Nanobody mutations against an Ostreococcus phosphotransfer protein

An aspartate on a helix of the histidine-containing phosphotransfer protein from Ostreococcus is the most distinctive residue of this site, with the starting nanobody's CDR1 and CDR2 both closing around it. All structures and binding effects described here are predictions, and none of these binders has been made or assayed.

Target sequence: MPGGSKSARGVAKPEEDGDADKEEETLEKLEARVKDEKDEALMAELLAMEKIAFDPTNTLLNRGQFNELLDLQTETEPDFMQEIVDMYCDDSHTMLDELKGILTEAEKRTTSGYDAARATLHKLRGASSTLGAEGIQNVCESIREAIVSESVDAMVKGPGSLEELENRLNELKTFLKKYVCVARECTVRKLAR

Starting nanobody sequence: QVQLVETGGGLVQTGGSLRLSCKASGRAADANTMGWFRQAPGKERDFVAKITRHGGATTYADSVKGRFTISRDNASNMVYLLMNNLKPEDTAVYYCAAKWLGLGSLRSPESYDYWGQGTQVTVSS

Backbone model:
């Protein structure tokens, strides 16, 4: 079983660590566990992750869009999704840092700063659209609207802001890193979905 | 102007080791993905390895996996390729390449925006 999808949240849990220690498996431990796991357990894990990912109420990933991309991964090219995810995680890290550098600094919230921020939001929305990451697309649009209205609080904090963008990106990156590891092994073993 | 400069090529015996360096400047220094490609005489330019900027995620061609290691130092804008257990079939001109933001095939030369001039690696029997 991979690191939990939700077990620790809201549970009557201990002590000084509270809920903050929902530590995910390290990538190394995940890779080792997945290679040792039985076929049936791997498929069950994959399907459970997809059920969470494609739940329309959470807007993590659009099923149709993501599956069209996943269909390009084959047993002879099993690293396809890993390469896409590596690029997305790296690109979105850069784009988030740029947005933060502009929108959280009063000296940078100039006409040219906002132009750069809008361009970066457009790129992030495009990359997220390729994966079907609808929640991130929506937040990018909200931040763009906050820039148009020049509402600094709406840019930075709360729903539809940089704060939500960062949280959603972290959630998606954590999911994708685990998912591609499990999906790759299922593909290599030629397991049916 | 030249934005990627490879150094460290040369002649080495089979089984030997060599470390290539690539200095990035200008726009290439800000590239997210850096890669190494190689071109043997009479052949097309082939993917060797890539590394991302932030996560350091690496991918290697099957023919070099376990023998070559790509690394980068973002502070100095350097990318390295450590080549161990070299074989005659590793003989080629090695190119450093840089890719801007955007999803694309990391194994395809067409996905990379900046290229160095190349450095010759020759592995003798």
């Amino acid at each position: 079983m991979p690191g939990g999808s939700k077990s620790a949240r809201g549970v009557a849990k201990p002590e000084e660590d509270g809920d903050a220690d929902k530590e995910e498996e390290t990538l190394e431990k995940l890779e080792a566990r997945v290679k040792d796991e039985k076929d049936e357990a791997l498929m069950a894990e994959l399907l459970a992750m997809e059920k969470i990912a494609f739940d329309p109420t959470n807007t993590l990933l659009n099923r149709g869009q993501f599956n069209e991309l996943l269909d390009l991964q084959t047993e002879t090219e099993p690293d396809f999704m890993q390469e896409i995810v590596d690029m997305y995680c790296d690109d979105s890290h850069t784009m988030l840092d740029e947005l933060k550098g502009i929108l959280t600094e009063a000296e940078k919230r100039t006409t040219s700063g906002y132009d750069a921020a809008r361009a970066t939001l457009h790129k992030l929305r495009g990359a997220s659209s390729t994966l079907g990451a609808e929640g991130i697309q929506n937040v990018c649009e909200s931040i763009r609207e906050a820039i148009v209205s020049e509402s600094v609080d709406a840019m930075v904090k709360g729903p539809g802001s940089l704060e939500e963008l960062e949280n959603r990106l972290n959630e998606l990156k954590t999911f994708l890193k685990k998912y591609v590891c499990v999906a790759r092994e299922c593909t290599v073993r030629k397991l049916a979905r | 102007q030249v934005q990627l400069v490879e150094t460290g090529g040369g002649l080495v015996q089979t089984g030997g080791s060599l470390r290539l360096s690539c200095k990035a400047s200008g726009r290439a220094a800000d590239a997210n993905t850096m890669g190494w490609f190689r071109q043997a005489p009479g052949k097309e330019r082939d993917f060797v390895a890539k590394i991302t900027r932030h996560g350091g995620a690496t991918t290697y061609a099957d023919s070099v996996k376990g023998r070559f290691t790509i690394s980068r130092d973002n502070a100095s804008n350097m990318v390295y390729l450590l080549m161990n257990n070299l074989k005659p079939e590793d003989t080629a001109v090695y190119y450093c390449a840089a890719k801007w933001l955007g999803l694309g095939s990391l194994r395809s030369p067409e996905s990379y925006d900046y290229w160095g001039q190349g450095t010759q690696v020759t592995v003798s029997s």

Numbering runs sequentially along each chain, without an antibody scheme. The aspartate is the target's D90, hydrogen-bonded by the binder's N32, R53 and H54. Beside it, the target's M87 and Y88 offer a nonpolar patch to CDR3, while its E83 and D86 form salt bridges with the binder's R107 and K50, respectively. Each mutant is built on the running best and compared with it, beginning with the starting nanobody.

T52F, in CDR2, lowers predicted affinity. The binder's threonine rests against the target's D90, whereas the phenylalanine mutant cannot be placed reliably on the target. A large ring may be hard to accommodate where a compact side chain meets the helix.

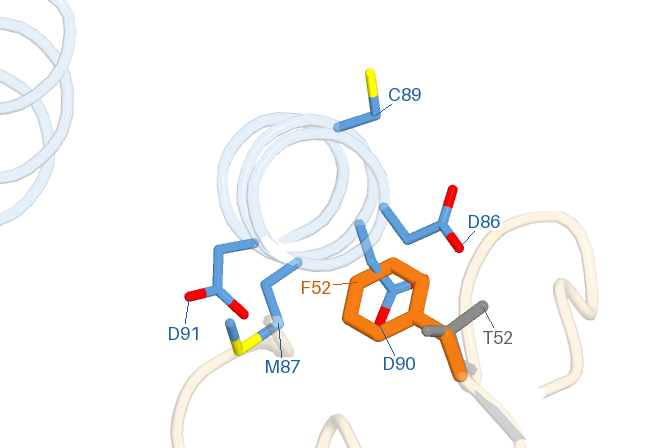
T52F overlaid on the earlier pose near target D86, M87 and D90, with the old side chain gray, the new one orange and target residues blue. Here and below, any dashes link polar atoms that lie close in one sampled model; only those that persist from model to model count as bonds in the text.

With G104K, in CDR3, predicted affinity falls. The binder's glycine only grazes the target's M87, and the position of the lysine mutant is uncertain. So little contact is at stake that the loop may instead depend on glycine's small size or backbone freedom.

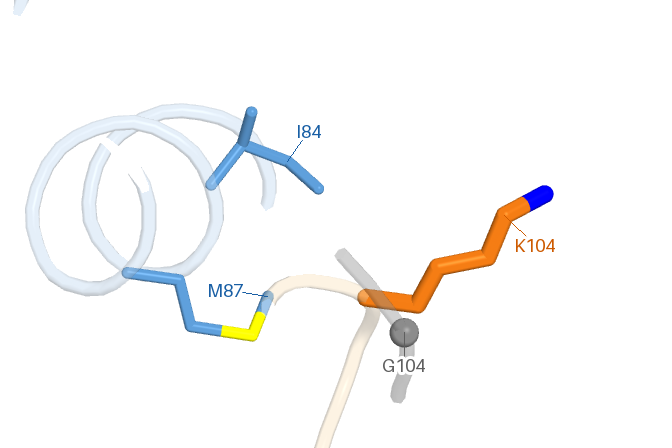
G104K overlaid on the earlier pose, with target I84 and M87.

G102P, also in CDR3, brings a fall in predicted affinity. The glycine backbone hydrogen-bonds to the target's D91, and no dependable complex emerges with proline. Proline has no amide hydrogen to donate to a carboxylate and restricts the backbone, either of which could disturb this part of the loop.

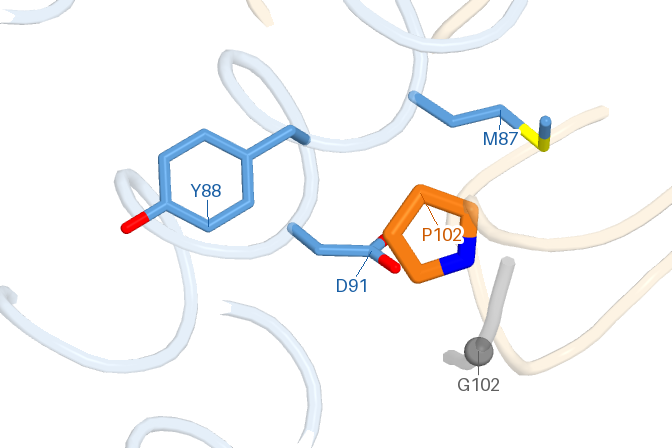
G102P overlaid on the earlier pose, with target M87, Y88 and D91.

For L103I, predicted affinity drops. This CDR3 leucine lies against the target's M87, Y88 and T130, but the isoleucine mutant has no well-defined binding position. The two side chains are equal in size and similarly nonpolar, which suggests that shape matters: isoleucine branches closer to the backbone and may fit the patch less well.

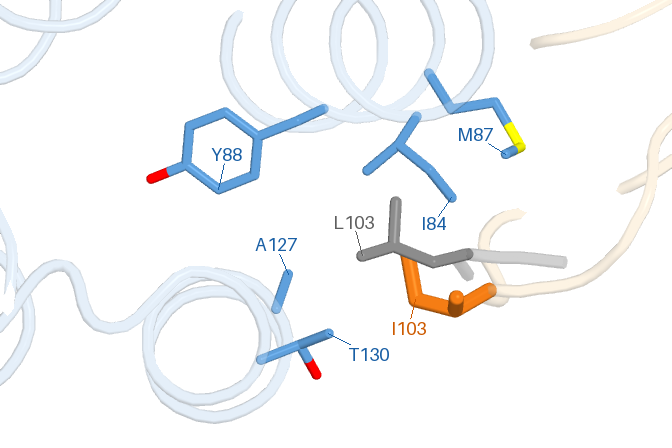
L103I overlaid on the earlier pose, with target I84, M87, Y88, A127 and T130.

T52S lowers predicted affinity. Serine keeps the hydroxyl of the threonine that leans on the target's D90 but lacks its methyl group, and the resulting complex is uncertain. Since both a larger and a smaller side chain fare worse, the binder seems to need threonine's particular shape here.

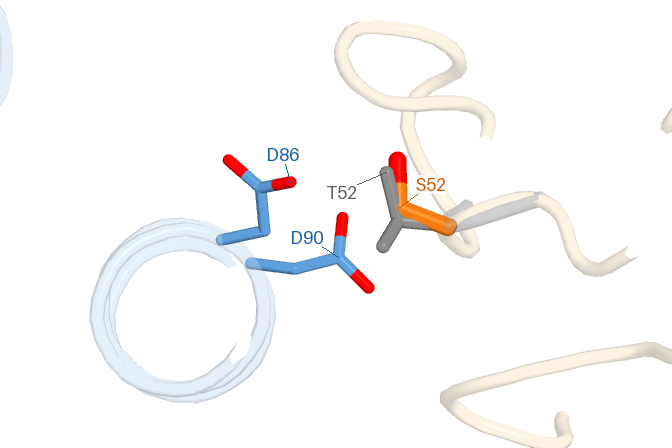
T52S overlaid on the earlier pose, with target D86 and D90.

With L106P, in CDR3, predicted affinity rises. Proline sits against the target's M87, as leucine does. Elsewhere, the binder's G55 gains a backbone hydrogen bond to the target's D90, while its N32 stops packing against that aspartate. The compact ring may steady the loop while preserving nonpolar contact with the methionine. L106P is carried forward in the running best.

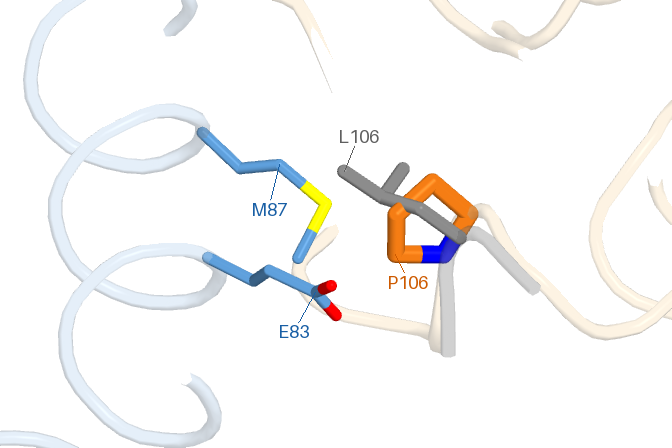
L106P, with target E83 and M87.

G55R, in CDR2, sends predicted affinity down sharply. The glycine supplies the newly formed backbone bond to the target's D90, and the arginine mutant cannot be positioned with confidence. Although much of the site is acidic, it also includes the target's K177, so an added positive charge may meet local repulsion.

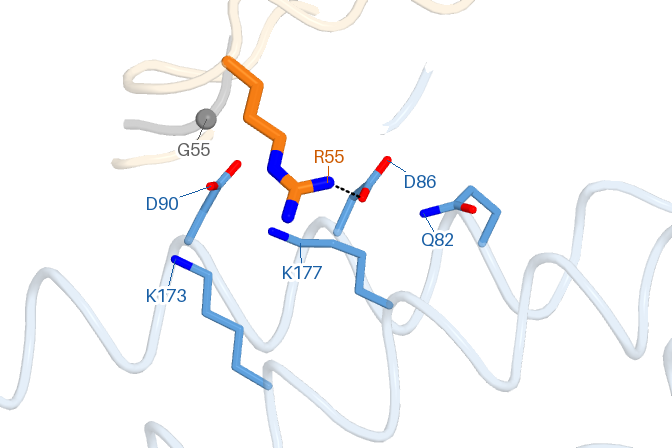
G55R, with target D86, D90, K173 and K177.

G102L produces a large fall in predicted affinity. There is no trustworthy model of this complex to show whether the backbone bond to the target's D91 survives. Leucine retains the amide hydrogen that proline lacks, so the two results together suggest a need for glycine's small size or flexibility.

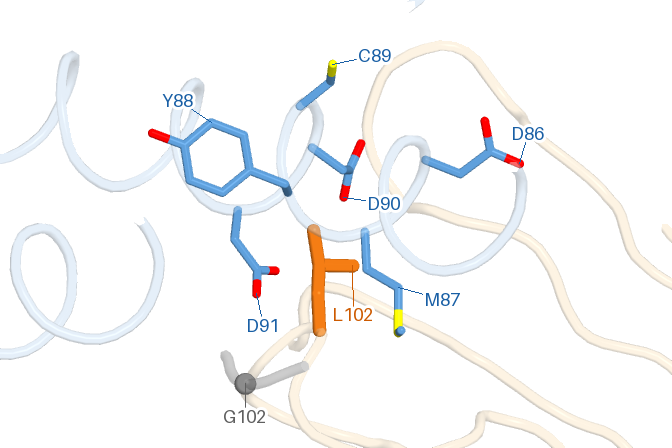
G102L overlaid on the earlier pose, with target M87, Y88, D90 and D91.

For H54F, in CDR2, predicted affinity falls steeply. The binder's histidine lies against the target's D90 and H93, and hydrogen-bonds to T94 and, through its backbone, to D90. With phenylalanine, the placement becomes unreliable. The ring is of broadly similar size but cannot make ordinary hydrogen bonds, a likely handicap on this polar stretch of helix.

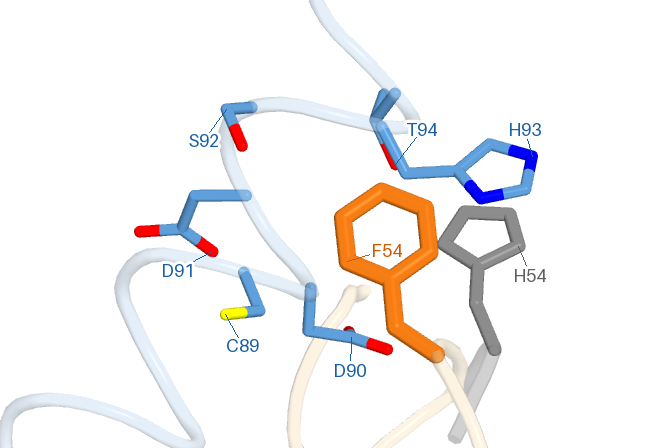
H54F overlaid on the earlier pose, with target D90, H93 and T94.

W100E, in CDR3, raises predicted affinity greatly. Neither tryptophan nor glutamate keeps a persistent contact with the target. The changes appear at the binder's N32, which regains its packing against the target's D90 and adds a hydrogen bond to D91. The effect is presumably indirect, perhaps through the way CDR3 settles beside CDR1, though the contacts do not establish a mechanism. The running best now carries L106P and W100E.

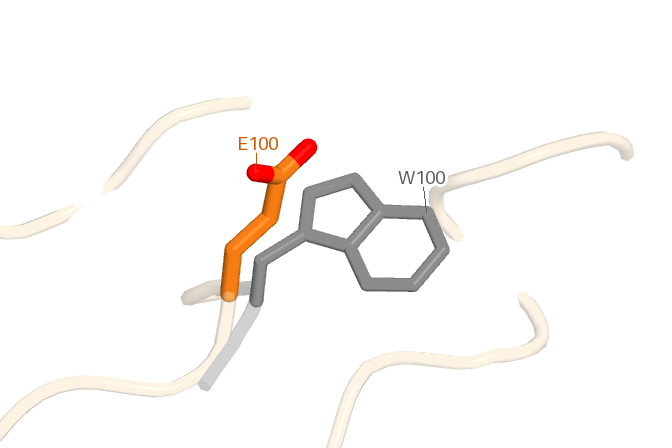
W100E, with no target residue near enough to be drawn.

T33R, in CDR1, leaves predicted affinity about the same. Arginine lies against the target's M87, which threonine only brushes, and the binder's L101 gains contact with the target's T94. In exchange, the binder loses the packing of N32 on D90, T52 on D86 and K99 on M87. The gains and losses appear to cancel, and the mutation is not kept.

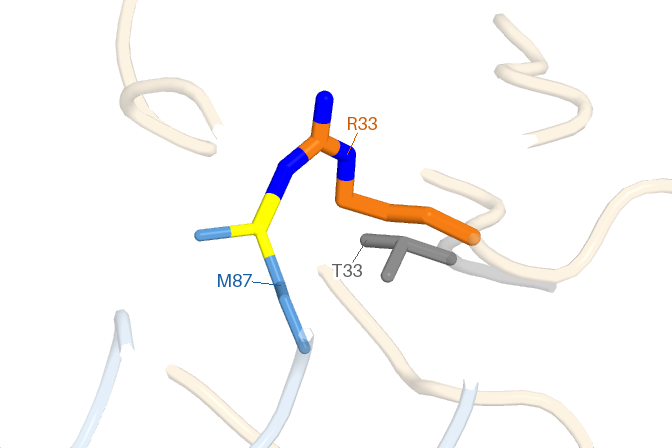
T33R, with target M87.

With L103K, predicted affinity plunges. In the running best, the leucine nestles among the target's M87, Y88, A127 and T130, while lysine makes no lasting contact. The binder's T33 and L101 pick up contact with M87 and T94, respectively, but its N32 loses the bond to D91, T52 leaves D86 and P106 leaves E83. A charged tip probably suits this largely nonpolar patch poorly. Together with L103I, this points to a need for both leucine's shape and its hydrophobicity.

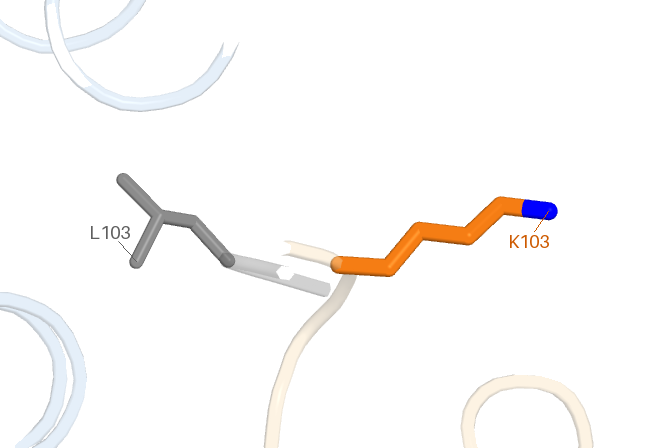
L103K with the old binder overlaid on the new pose and no target residue near enough to be drawn.

G104F causes a large drop in predicted affinity. Glycine's slight touch on the target's M87 gives way to a phenylalanine with no consistent target contact. The binder also loses the hydrogen bond from N32 to D91, the salt bridge from K50 to D86 and the packing of R107 on E83. Losses across all three loops suggest a shifted fit, and with G104K they argue that large side chains distort CDR3 here, whether charged or nonpolar.

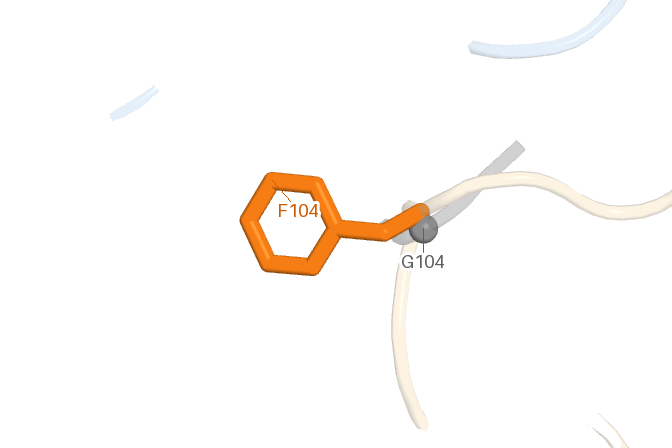
G104F, with no target residue near enough to be drawn.

For K50S, in CDR2, predicted affinity is essentially unchanged. The lysine's salt bridge to the target's D86 disappears, serine makes no regular contact in its place, and the binder's N32 loses its bond to D91. The contacts do not explain why this costs so little, although a salt bridge can return little more than the price of shedding water from its charges. The running best keeps K50.

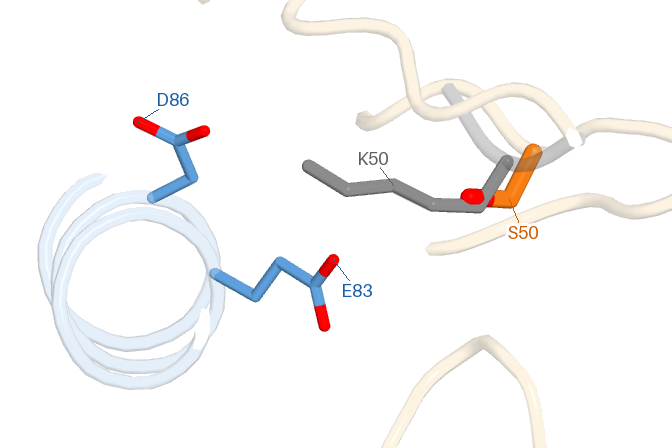
K50S, with target E83 and D86.

T52P lowers predicted affinity greatly. The binder's threonine now rests on both D86 and D90 of the target, and the proline mutant finds no convincing position. Proline removes the hydroxyl and constrains the CDR2 backbone. As with phenylalanine and serine, the likely problem is the loss of threonine's close fit.

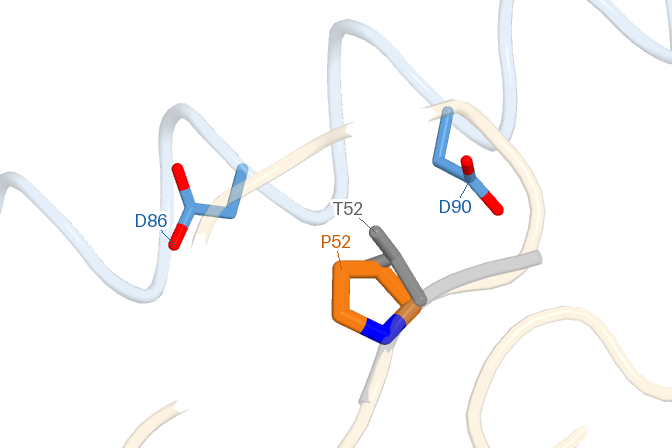
T52P overlaid on the earlier pose, with target D86 and D90.

With P106Y, predicted affinity falls a long way. Tyrosine keeps proline's contacts with the target's E83 and M87 and adds a hydrogen bond to the M87 backbone, while the binder's L101 gains contact with T94. However, the binder's T52 comes away from D86, K99 from M87 and L103 from Y88. Proline outperforms both leucine and tyrosine, plausibly because a small, rigid residue lets its neighbors seat well, which an extra hydrogen bond does not make up for.

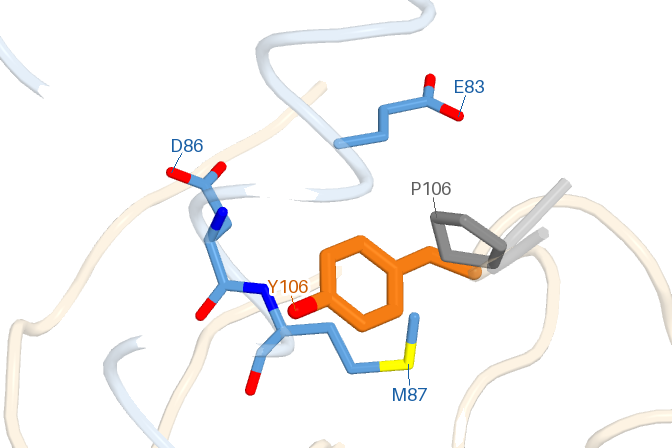
P106Y, with target E83, D86 and M87.

L101K, in CDR3, makes little difference to predicted affinity. Lysine preserves leucine's contacts with the target's D91 and M95, adds T94 and forms a salt bridge with the target's E98. The binder's L103 also reaches the target's I84. Lysine's hydrocarbon stem can evidently stand in for leucine, but the added contacts bring no clear benefit, and L101 stays.

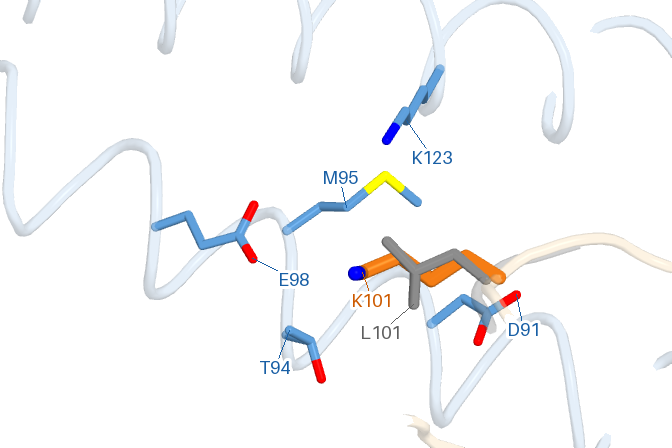
L101K, with target D91, T94, M95, E98 and K123.

G55E brings a large rise in predicted affinity. Glycine's backbone hydrogen bond to the target's D90 is replaced by a salt bridge from glutamate to the target's K177. Position 55 can therefore accept a side chain, and the opposite results for arginine and glutamate suggest that the sign of its charge is what matters. G55E joins the running best.

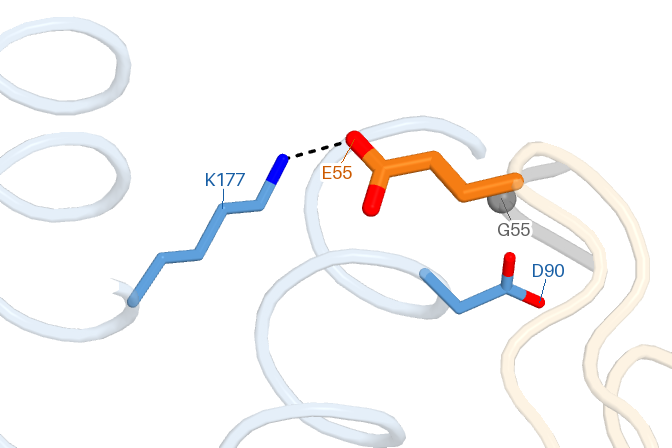
G55E, with target D90 and K177.

The best design overall combines L106P, W100E and G55E. Its predicted affinity is far above that of the starting nanobody, and its interface is modelled with confidence.

Final nanobody sequence: QVQLVETGGGLVQTGGSLRLSCKASGRAADANTMGWFRQAPGKERDFVAKITRHEGATTYADSVKGRFTISRDNASNMVYLLMNNLKPEDTAVYYCAAKELGLGSPRSPESYDYWGQGTQVTVSS

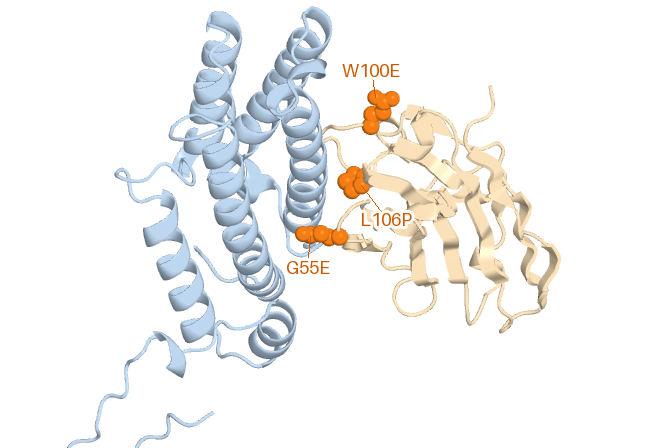
The whole final complex, with the target pale blue, the binder pale orange and the side chains that differ from the start as orange spheres.

The predictions favor a binder that surrounds the target's D90, D91 and T94 with closely fitted polar groups. The binder's N32, the R53 backbone, H54 and the G102 backbone supply the hydrogen bonds, and T52 fits against D86 and D90. Threonine at 52 and histidine at 54 are preferred to every replacement tried, while N32 and R53 remain untested. At the edge of this acidic stretch, the predictions favor glutamate at binder position 55, paired with the target's K177, and disfavor arginine.

The target's nonpolar patch around I84, M87, Y88, A127 and T130 is best served by leucine at binder position 103, with a compact proline at 106 against E83 and M87. Glycines at 102 and 104 appear to let CDR3 take the necessary shape, and glutamate is favored over tryptophan at 100 despite lying away from the target. Binder positions 33, 50 and 101 each tolerate the substitution tried. The binder's R107 pairs with the target's D79 and E83, and framework K65 pairs with D79 while sitting near the like charge of the target's R184, but no mutant tests their worth.

The changes that the predictions advise against are replacing either CDR3 glycine, altering the shape or charge of L103, removing the polar ring at 54 and putting a large side chain at 52 or 106. Extra contacts alone are a poor guide to predicted affinity on this target, especially when they come at the expense of the fit around its D90 and M87.